The binder covers a largely nonpolar helix face and the neighboring loops on a GIY-YIG nuclease family protein from Chitinophaga. It is a minibinder of 67 residues, folded into three helices. All structures here are computer models, and the effects on binding are predicted from them, not measured.

Target sequence: MQINIRKEMTYGSNDKAIPAFARHFYVYIMTDEAHSLLFVGLTNNLFRDVQLHRNGQMEGLPQDKRMHKLVYLEYHEELSEGIWRRNEIFNDTLINQVSLIVQANPAWEDLTPGLEEPVQ

Starting binder: SRRRRKQRERAIRNIMEAVQGMTPEELEELLAKLRRIIDSYSDNEEYEEFYDELREEVEELIKEKLQ

Co-folded model of the target and the binder:
Amino acid sequence: MQINIRKEMTYGSNDKAIPAFARHFYVYIMTDEAHSLLFVGLTNNLFRDVQLHRNGQMEGLPQDKRMHKLVYLEYHEELSEGIWRRNEIFNDTLINQVSLIVQANPAWEDLTPGLEEPVQ
Amino acid sequence: SRRRRKQRERAIRNIMEAVQGMTPEELEELLAKLRRIIDSYSDNEEYEEFYDELREEVEELIKEKLQ
Repeated sequence: MQINIRKEMTYGSNDKAIPAFARHFYVYIMTDEAHSLLFVGLTNNLFRDVQLHRNGQMEGLPQDKRMHKLVYLEYHEELSEGIWRRNEIFNDTLINQVSLIVQANPAWEDLTPGLEEPVQ
Repeated sequence: SRRRRKQRERAIRNIMEAVQGMTPEELEELLAKLRRIIDSYSDNEEYEEFYDELREEVEELIKEKLQ
């Protein structure tokens, strides 16, 4: 996985491998405790990705850039839609990224407690 | 630029619509969170203008809620 760095403090990846059979995708945004860093991701297993972030195990992300707080998510049925949307958000201005988060989650609450481990 | 300003104004309108129901304390905390993010993107006039304009609108909303 390759980490794309844009404007110093927004992180993300374009190279995440997703299984060909996957059918449920999430575009999500993680932040740190101080709300000074953003990570824009795409995954077919949101619970796993959030745990990797919280445990400092997200490949390609420096340990001092660990982000444990999930502040935004949106669902997509199609991988191509997820890829386009993730890239759209990642390449957007900080102003629009912040606006997106506030519109959906104005309190900037950690959305992790609402997640359930997927049924295998 | 004129296009950038219009995009900023739209983002602020969308934010203000979303935060109408927040308490004065929650609104103050939102401003503090945004200040920290903007500070991480050092010396960007567009981000400073965004924060200043949003802060003015949020402070007016706080004033209305305290009336």

At the start, the binder's first helix lies against target Ser99, Val102 and Gln103. Its second meets the target's His35 loop and Trp108, and its third covers target Leu94 and Ile95.

## Design 1

Given K33R+L34D+E46R, predicted binding drops sharply from that of the starting binder, the first running best. Before mutation, binder Lys33 rests on target His35 and Trp108, and binder Glu46 on target Ile95. The variant has no reliable pose. Replacing binder Leu34 with a carboxylate near nonpolar target Val98 may be costly.

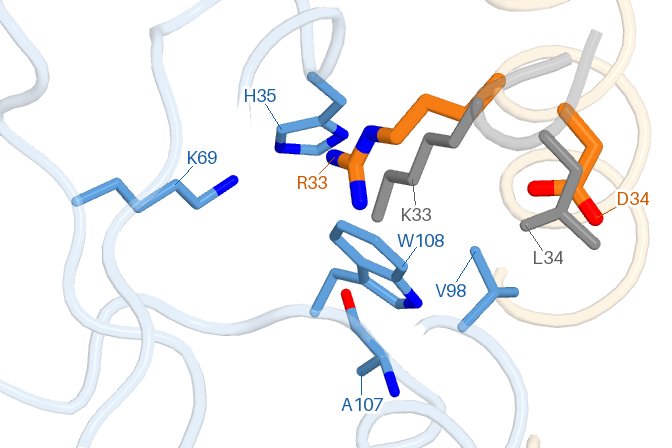
K33R and L34D overlaid on the earlier pose near target His35, Val98 and Trp108, with old side chains gray, new ones orange and target residues blue. Here and below, any dashes link polar atoms that lie close in one sampled model; the text goes by what most predictions agree on, which may be fewer bonds.

## Design 2

The modelled interaction of L34F+I38V+Y47F loses much strength against the running best. Binder Leu34 and Ile38 originally graze the target, while binder Tyr47 lies against target Leu94 and Ile95. With no dependable new pose, the loss cannot be traced to one mutation.

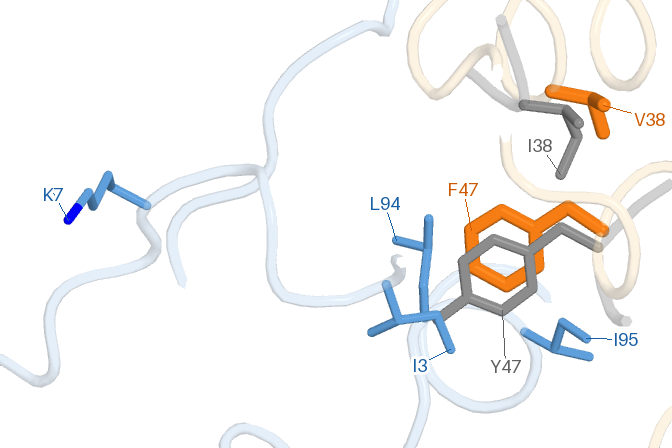
Y47F and I38V, with target Ile3, Lys7, Leu94 and Ile95.

## Design 3

According to the prediction, V19P+L30F binds far worse than the running best. Binder Val19 and Leu30 both brush target Val102 and Pro106, and the variant cannot be placed with confidence. Proline may disturb the first helix, or phenylalanine may fit poorly.

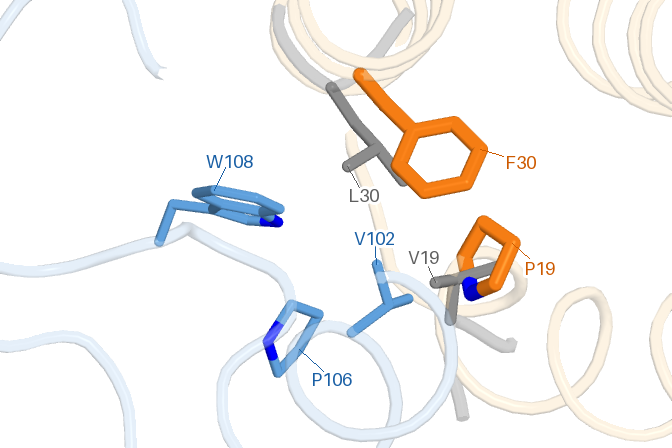
L30F and V19P, with target Val102, Pro106 and Trp108.

## Design 4

For F50Y, the computed verdict is strongly destabilizing for binding. Binder Phe50, in the third helix, sits against target Ile95. Tyrosine adds only a hydroxyl, yet no convincing complex emerges, suggesting that this nonpolar site accommodates the polar group badly.

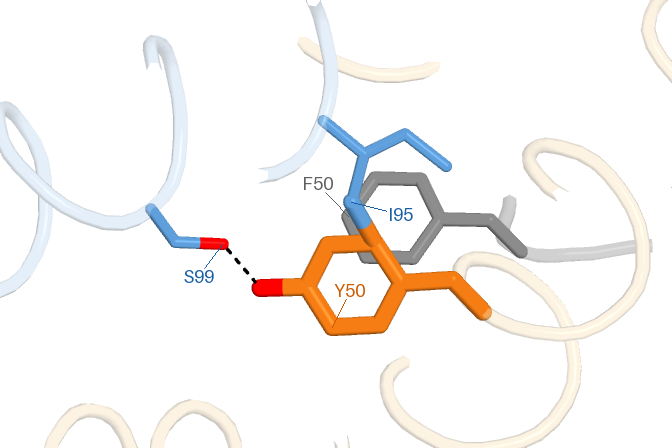
F50Y, with target Ile95 and Ser99.

## Design 5

With I37L+I38V, expected binding falls steeply. Binder Ile37, in the second helix, bridges target His35, Ser36, Leu94, Val98 and Trp108, while its neighbor Ile38 hardly reaches the target. Both replacements stay nonpolar, so shape may be at issue, but the new contacts are uncertain.

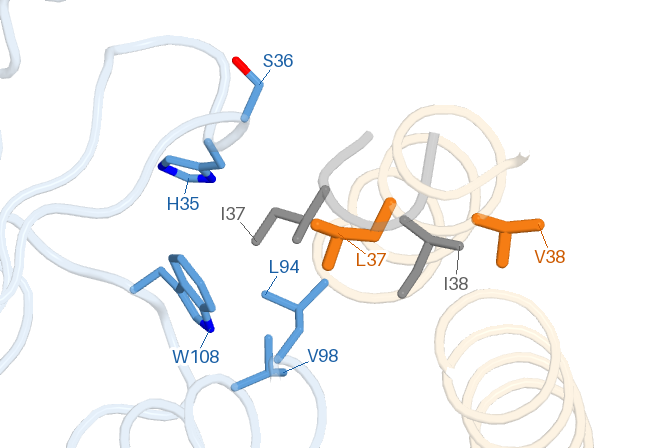
I37L and I38V overlaid on the earlier pose near target His35, Leu94 and Trp108.

## Design 6

The interaction made by I15V+I37L is predicted to be much weaker than that of the running best. Binder Ile15 leans on target Ser99 and Val102, and the shorter valine may cover them less well. No trustworthy pose separates this effect from that of binder Leu37.

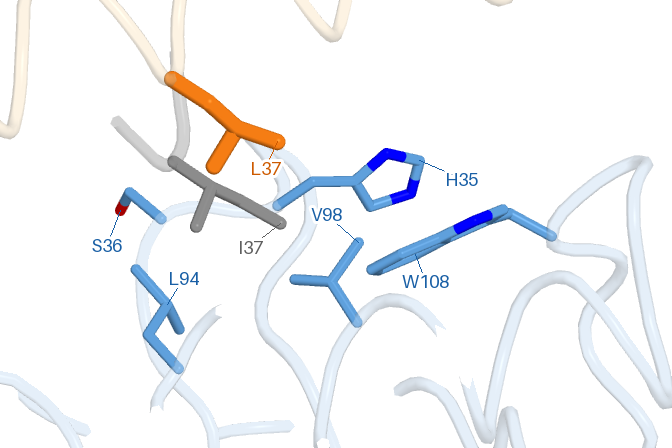
I37L overlaid on the earlier pose near target His35, Val98 and Trp108.

## Design 7

The L30W+Y41P+E46W variant is predicted to bind far worse than the running best. In a binder loop, Tyr41 contacts target Lys7, Met9 and Leu94 and hydrogen-bonds to the Met9 backbone. Proline lacks that reach and the tryptophans add bulk, either of which might explain the absence of a settled pose.

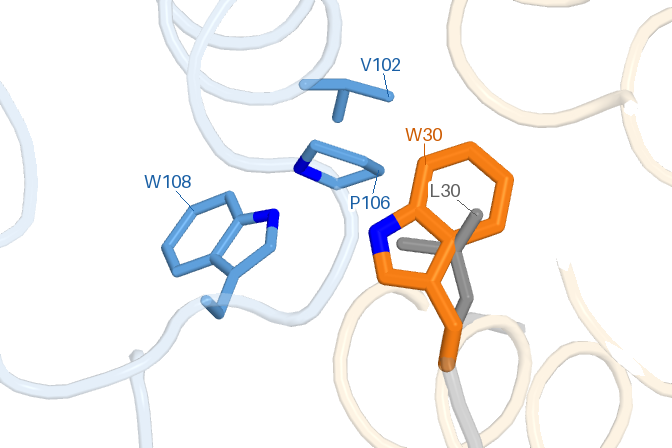
L30W overlaid on the earlier pose near target Val102, Pro106 and Trp108.

## Design 8

The mutation A11F is computed to destabilize binding severely. Binder Ala11, in the first helix, lightly touches target Ile95, Asn96 and Ser99. The variant's placement is unreliable, possibly because a phenyl ring cannot fit where a methyl group does.

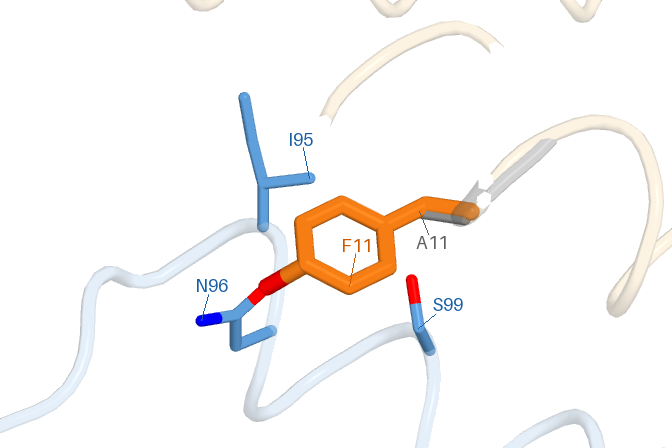
A11F, with target Ile95, Asn96 and Ser99.

## Design 9

Given F50M, modelled binding drops far below the running best, and no credible pose remains. Methionine is nonpolar but flexible. Together with F50Y, this suggests that target Ile95 is better matched by a flat, wholly nonpolar ring at this position.

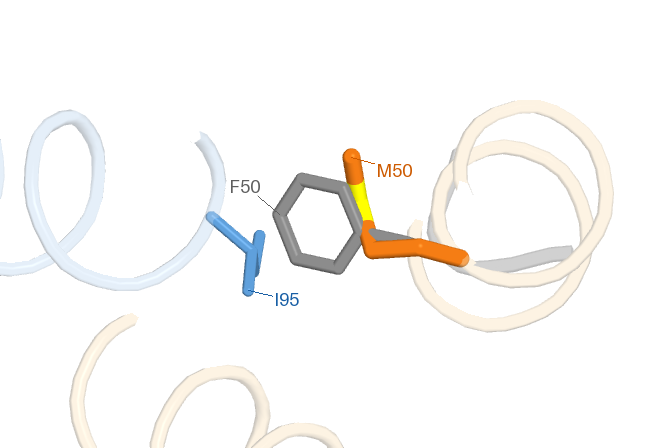
F50M, with target Ile95.

## Design 10

The predicted interaction of V19P+I37L+Y41R loses strength against the running best. Binder Leu37 gains target Leu38 but gives up Leu94 and Val98. Binder Arg41 hydrogen-bonds to target Thr10 and the Ser36 backbone instead of the Met9 backbone, and binder Pro19 only skims target Val102. The new polar contacts apparently fail to offset lost packing or helix strain.

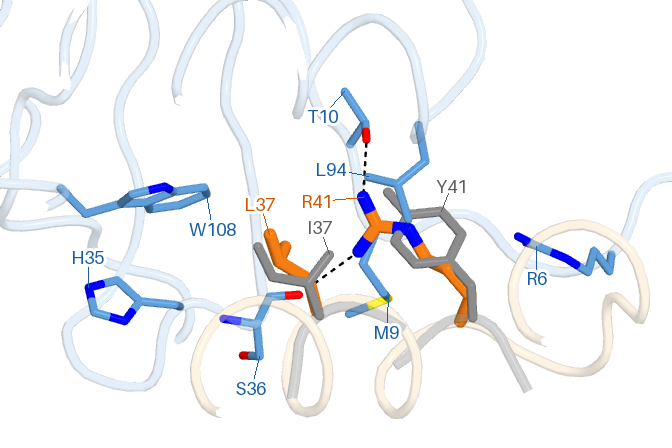
I37L and Y41R, with target Met9, Thr10, Ser36 and Leu94.

## Design 11

According to the prediction, R36K+I38V binds worse than the running best, still the starting binder. Binder Lys36 loses arginine's hydrogen bond to the target Ala34 backbone, and binder Val38 makes no lasting contact. These losses seem to outweigh new packing between binder Ser40 and target Ser36.

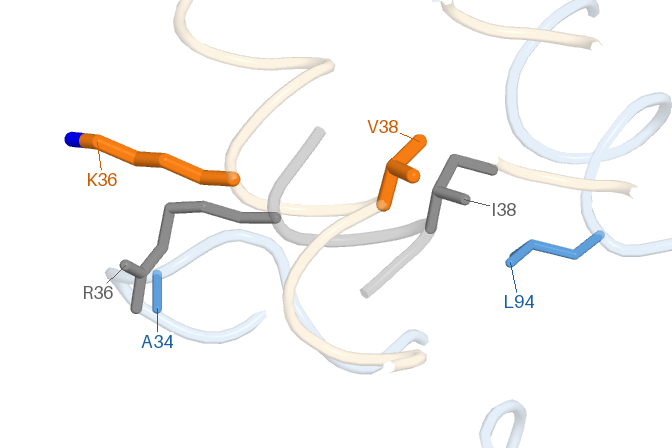
R36K and I38V, with target Ala34 and Leu94.

## Design 12

For N14E+E28R, the computed verdict is stabilizing, and this design becomes the running best. Binder Asn14 simply rests against target Gln103, whereas the longer Glu14 also hydrogen-bonds to it and to target Ser99, both able to donate to a carboxylate. Binder Ser40 gains packing on target Ser36. Binder position 28 has no steady target contact before or after, so Glu14 is the likelier contributor, though it is not tested alone.

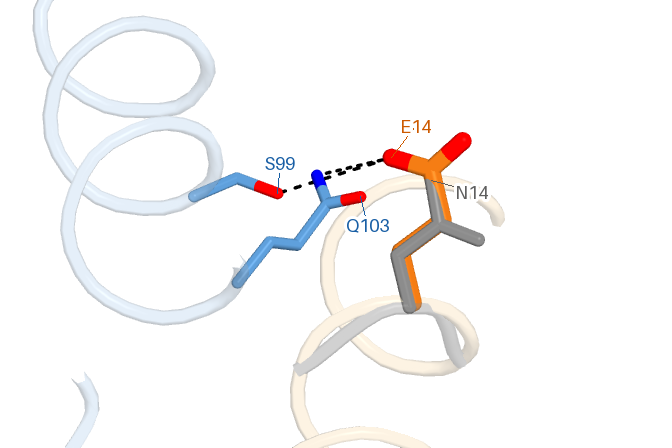
N14E, with target Ser99 and Gln103.

## Design 13

With L34W+I37Q+I38L, predicted binding drops greatly. In the running best, binder Leu34 meets target Val98, and binder Ile37 meets target His35, Leu94 and Trp108. A bulky indole and a polar amide may disrupt this packing, although the variant yields no firm pose to inspect.

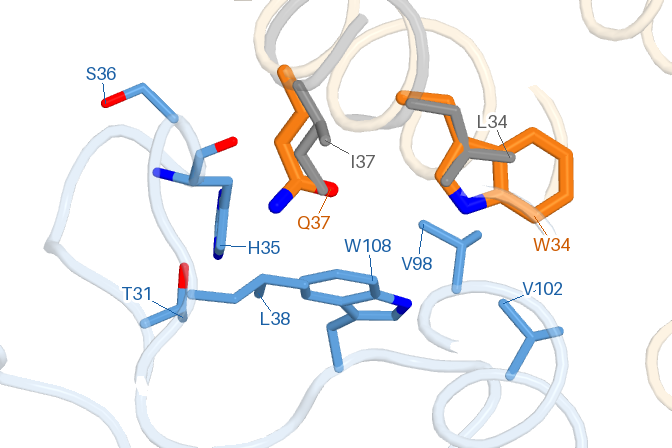
I37Q and L34W overlaid on the earlier pose near target His35, Val98 and Trp108.

## Design 14

The modelled interaction of Y41E loses strength against the running best. Binder Tyr41 lies on target Leu94, but Glu41 meets target Trp84 in a different pose. A carboxylate is probably a poor substitute for a ring against leucine.

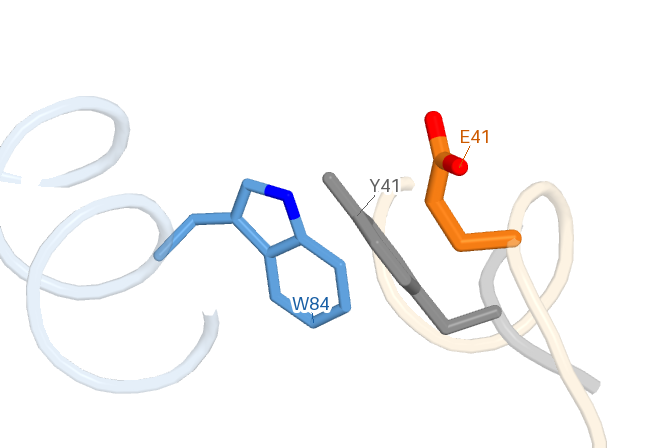
Y41E beside target Trp84, with the old binder overlaid on the new pose.

## Design 15

The R36S variant is predicted to bind better than the running best and replaces it. Binder Arg36 hydrogen-bonds to target His35 and the Ala34 backbone, while serine bonds to the backbone of both. A short hydroxyl side chain may hold this loop with less loss of freedom than arginine or lysine.

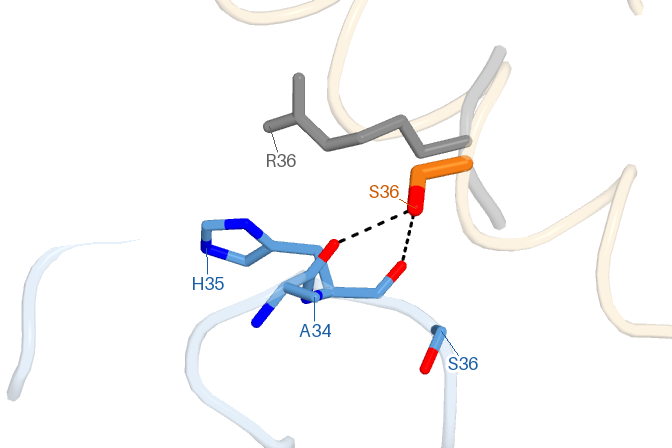
R36S, with target Ala34, His35 and Ser36.

## Design 16

For M22L+N44D, the computed verdict is roughly neutral, and neither mutation is kept. Leu22, in a binder loop, retains methionine's contact with target Pro106 and adds Ala107, while binder position 44 still makes no steady contact. Binder Lys33 now approaches target Lys69, and their like charges may cancel any gain.

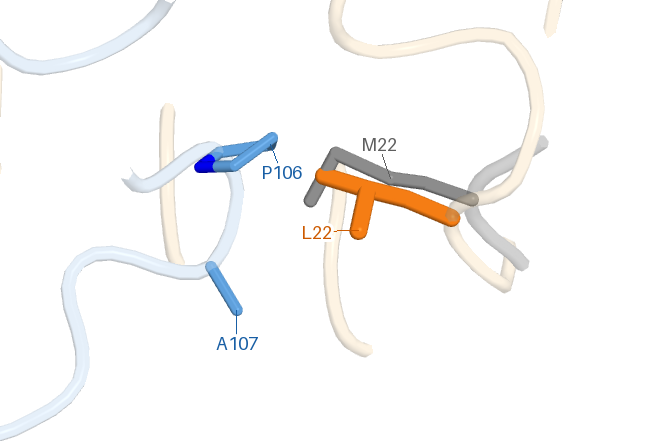
M22L, with target Pro106 and Ala107.

## Design 17

Given I37L+S40G+Y47F, predicted binding rises, and all three mutations are kept. Binder Phe47 adds target Val98 to its contacts with Leu94 and Ile95. Binder Leu37 keeps a backbone hydrogen bond with target His35, but its packing narrows to target Ser36 and Leu38. Binder Gly40 loses serine's hydrogen bond, and binder Ser36 trades its bond to target His35 for packing.

Better nonpolar coverage may outweigh these losses. Yet I37L and Y47F both appear in earlier losing designs, so their value seems to depend on context, and no single mutation can be credited.

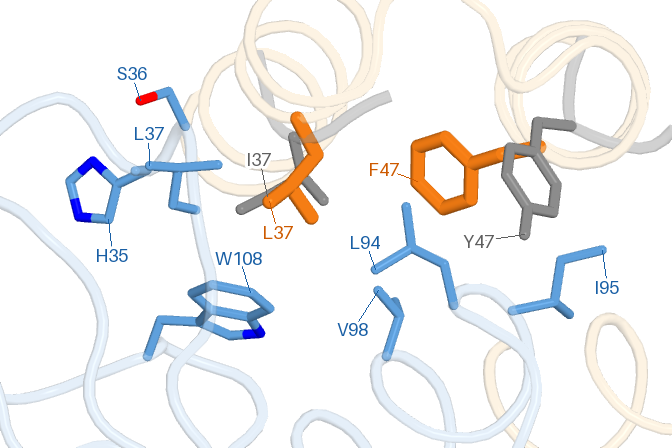
I37L and Y47F, with target His35, Ser36, Leu94, Ile95 and Val98.

## What the target wants

The best design overall is design 17, which carries N14E+E28R+R36S+I37L+S40G+Y47F. It is predicted to bind far better than the start, with a confidently modelled interface.

Final binder: SRRRRKQRERAIREIMEAVQGMTPEELRELLAKLRSLIDGYSDNEEFEEFYDELREEVEELIKEKLQ

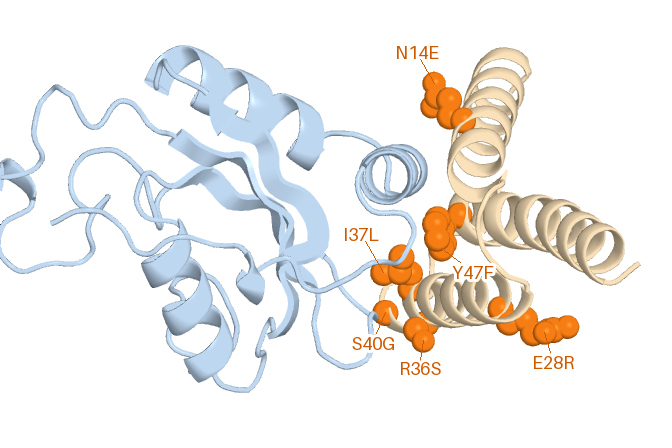
The final complex, with the target pale blue, the binder pale orange and side chains changed from the start as orange spheres.

The predictions favor nonpolar rings at binder positions 47 and 50, over target Ile95 and Val98, and tyrosine at binder position 41, against target Leu94. Aliphatic binder residues Ile15, Leu30, Leu34 and Leu37 extend the packing across target Val102, Trp108 and Leu38. Around this center, the models favor hydrogen bonds from binder Ser36 to the target Ala34 backbone and, probably, from binder Glu14 to target Ser99 and Gln103.

On the binder, the predictions disfavor phenylalanine at 11, glutamate at 41, and tyrosine or methionine at 50. Combined mutations also argue, less directly, against prolines at 19 and 41, large rings at 30 and 34, and polar side chains at 34 and 37.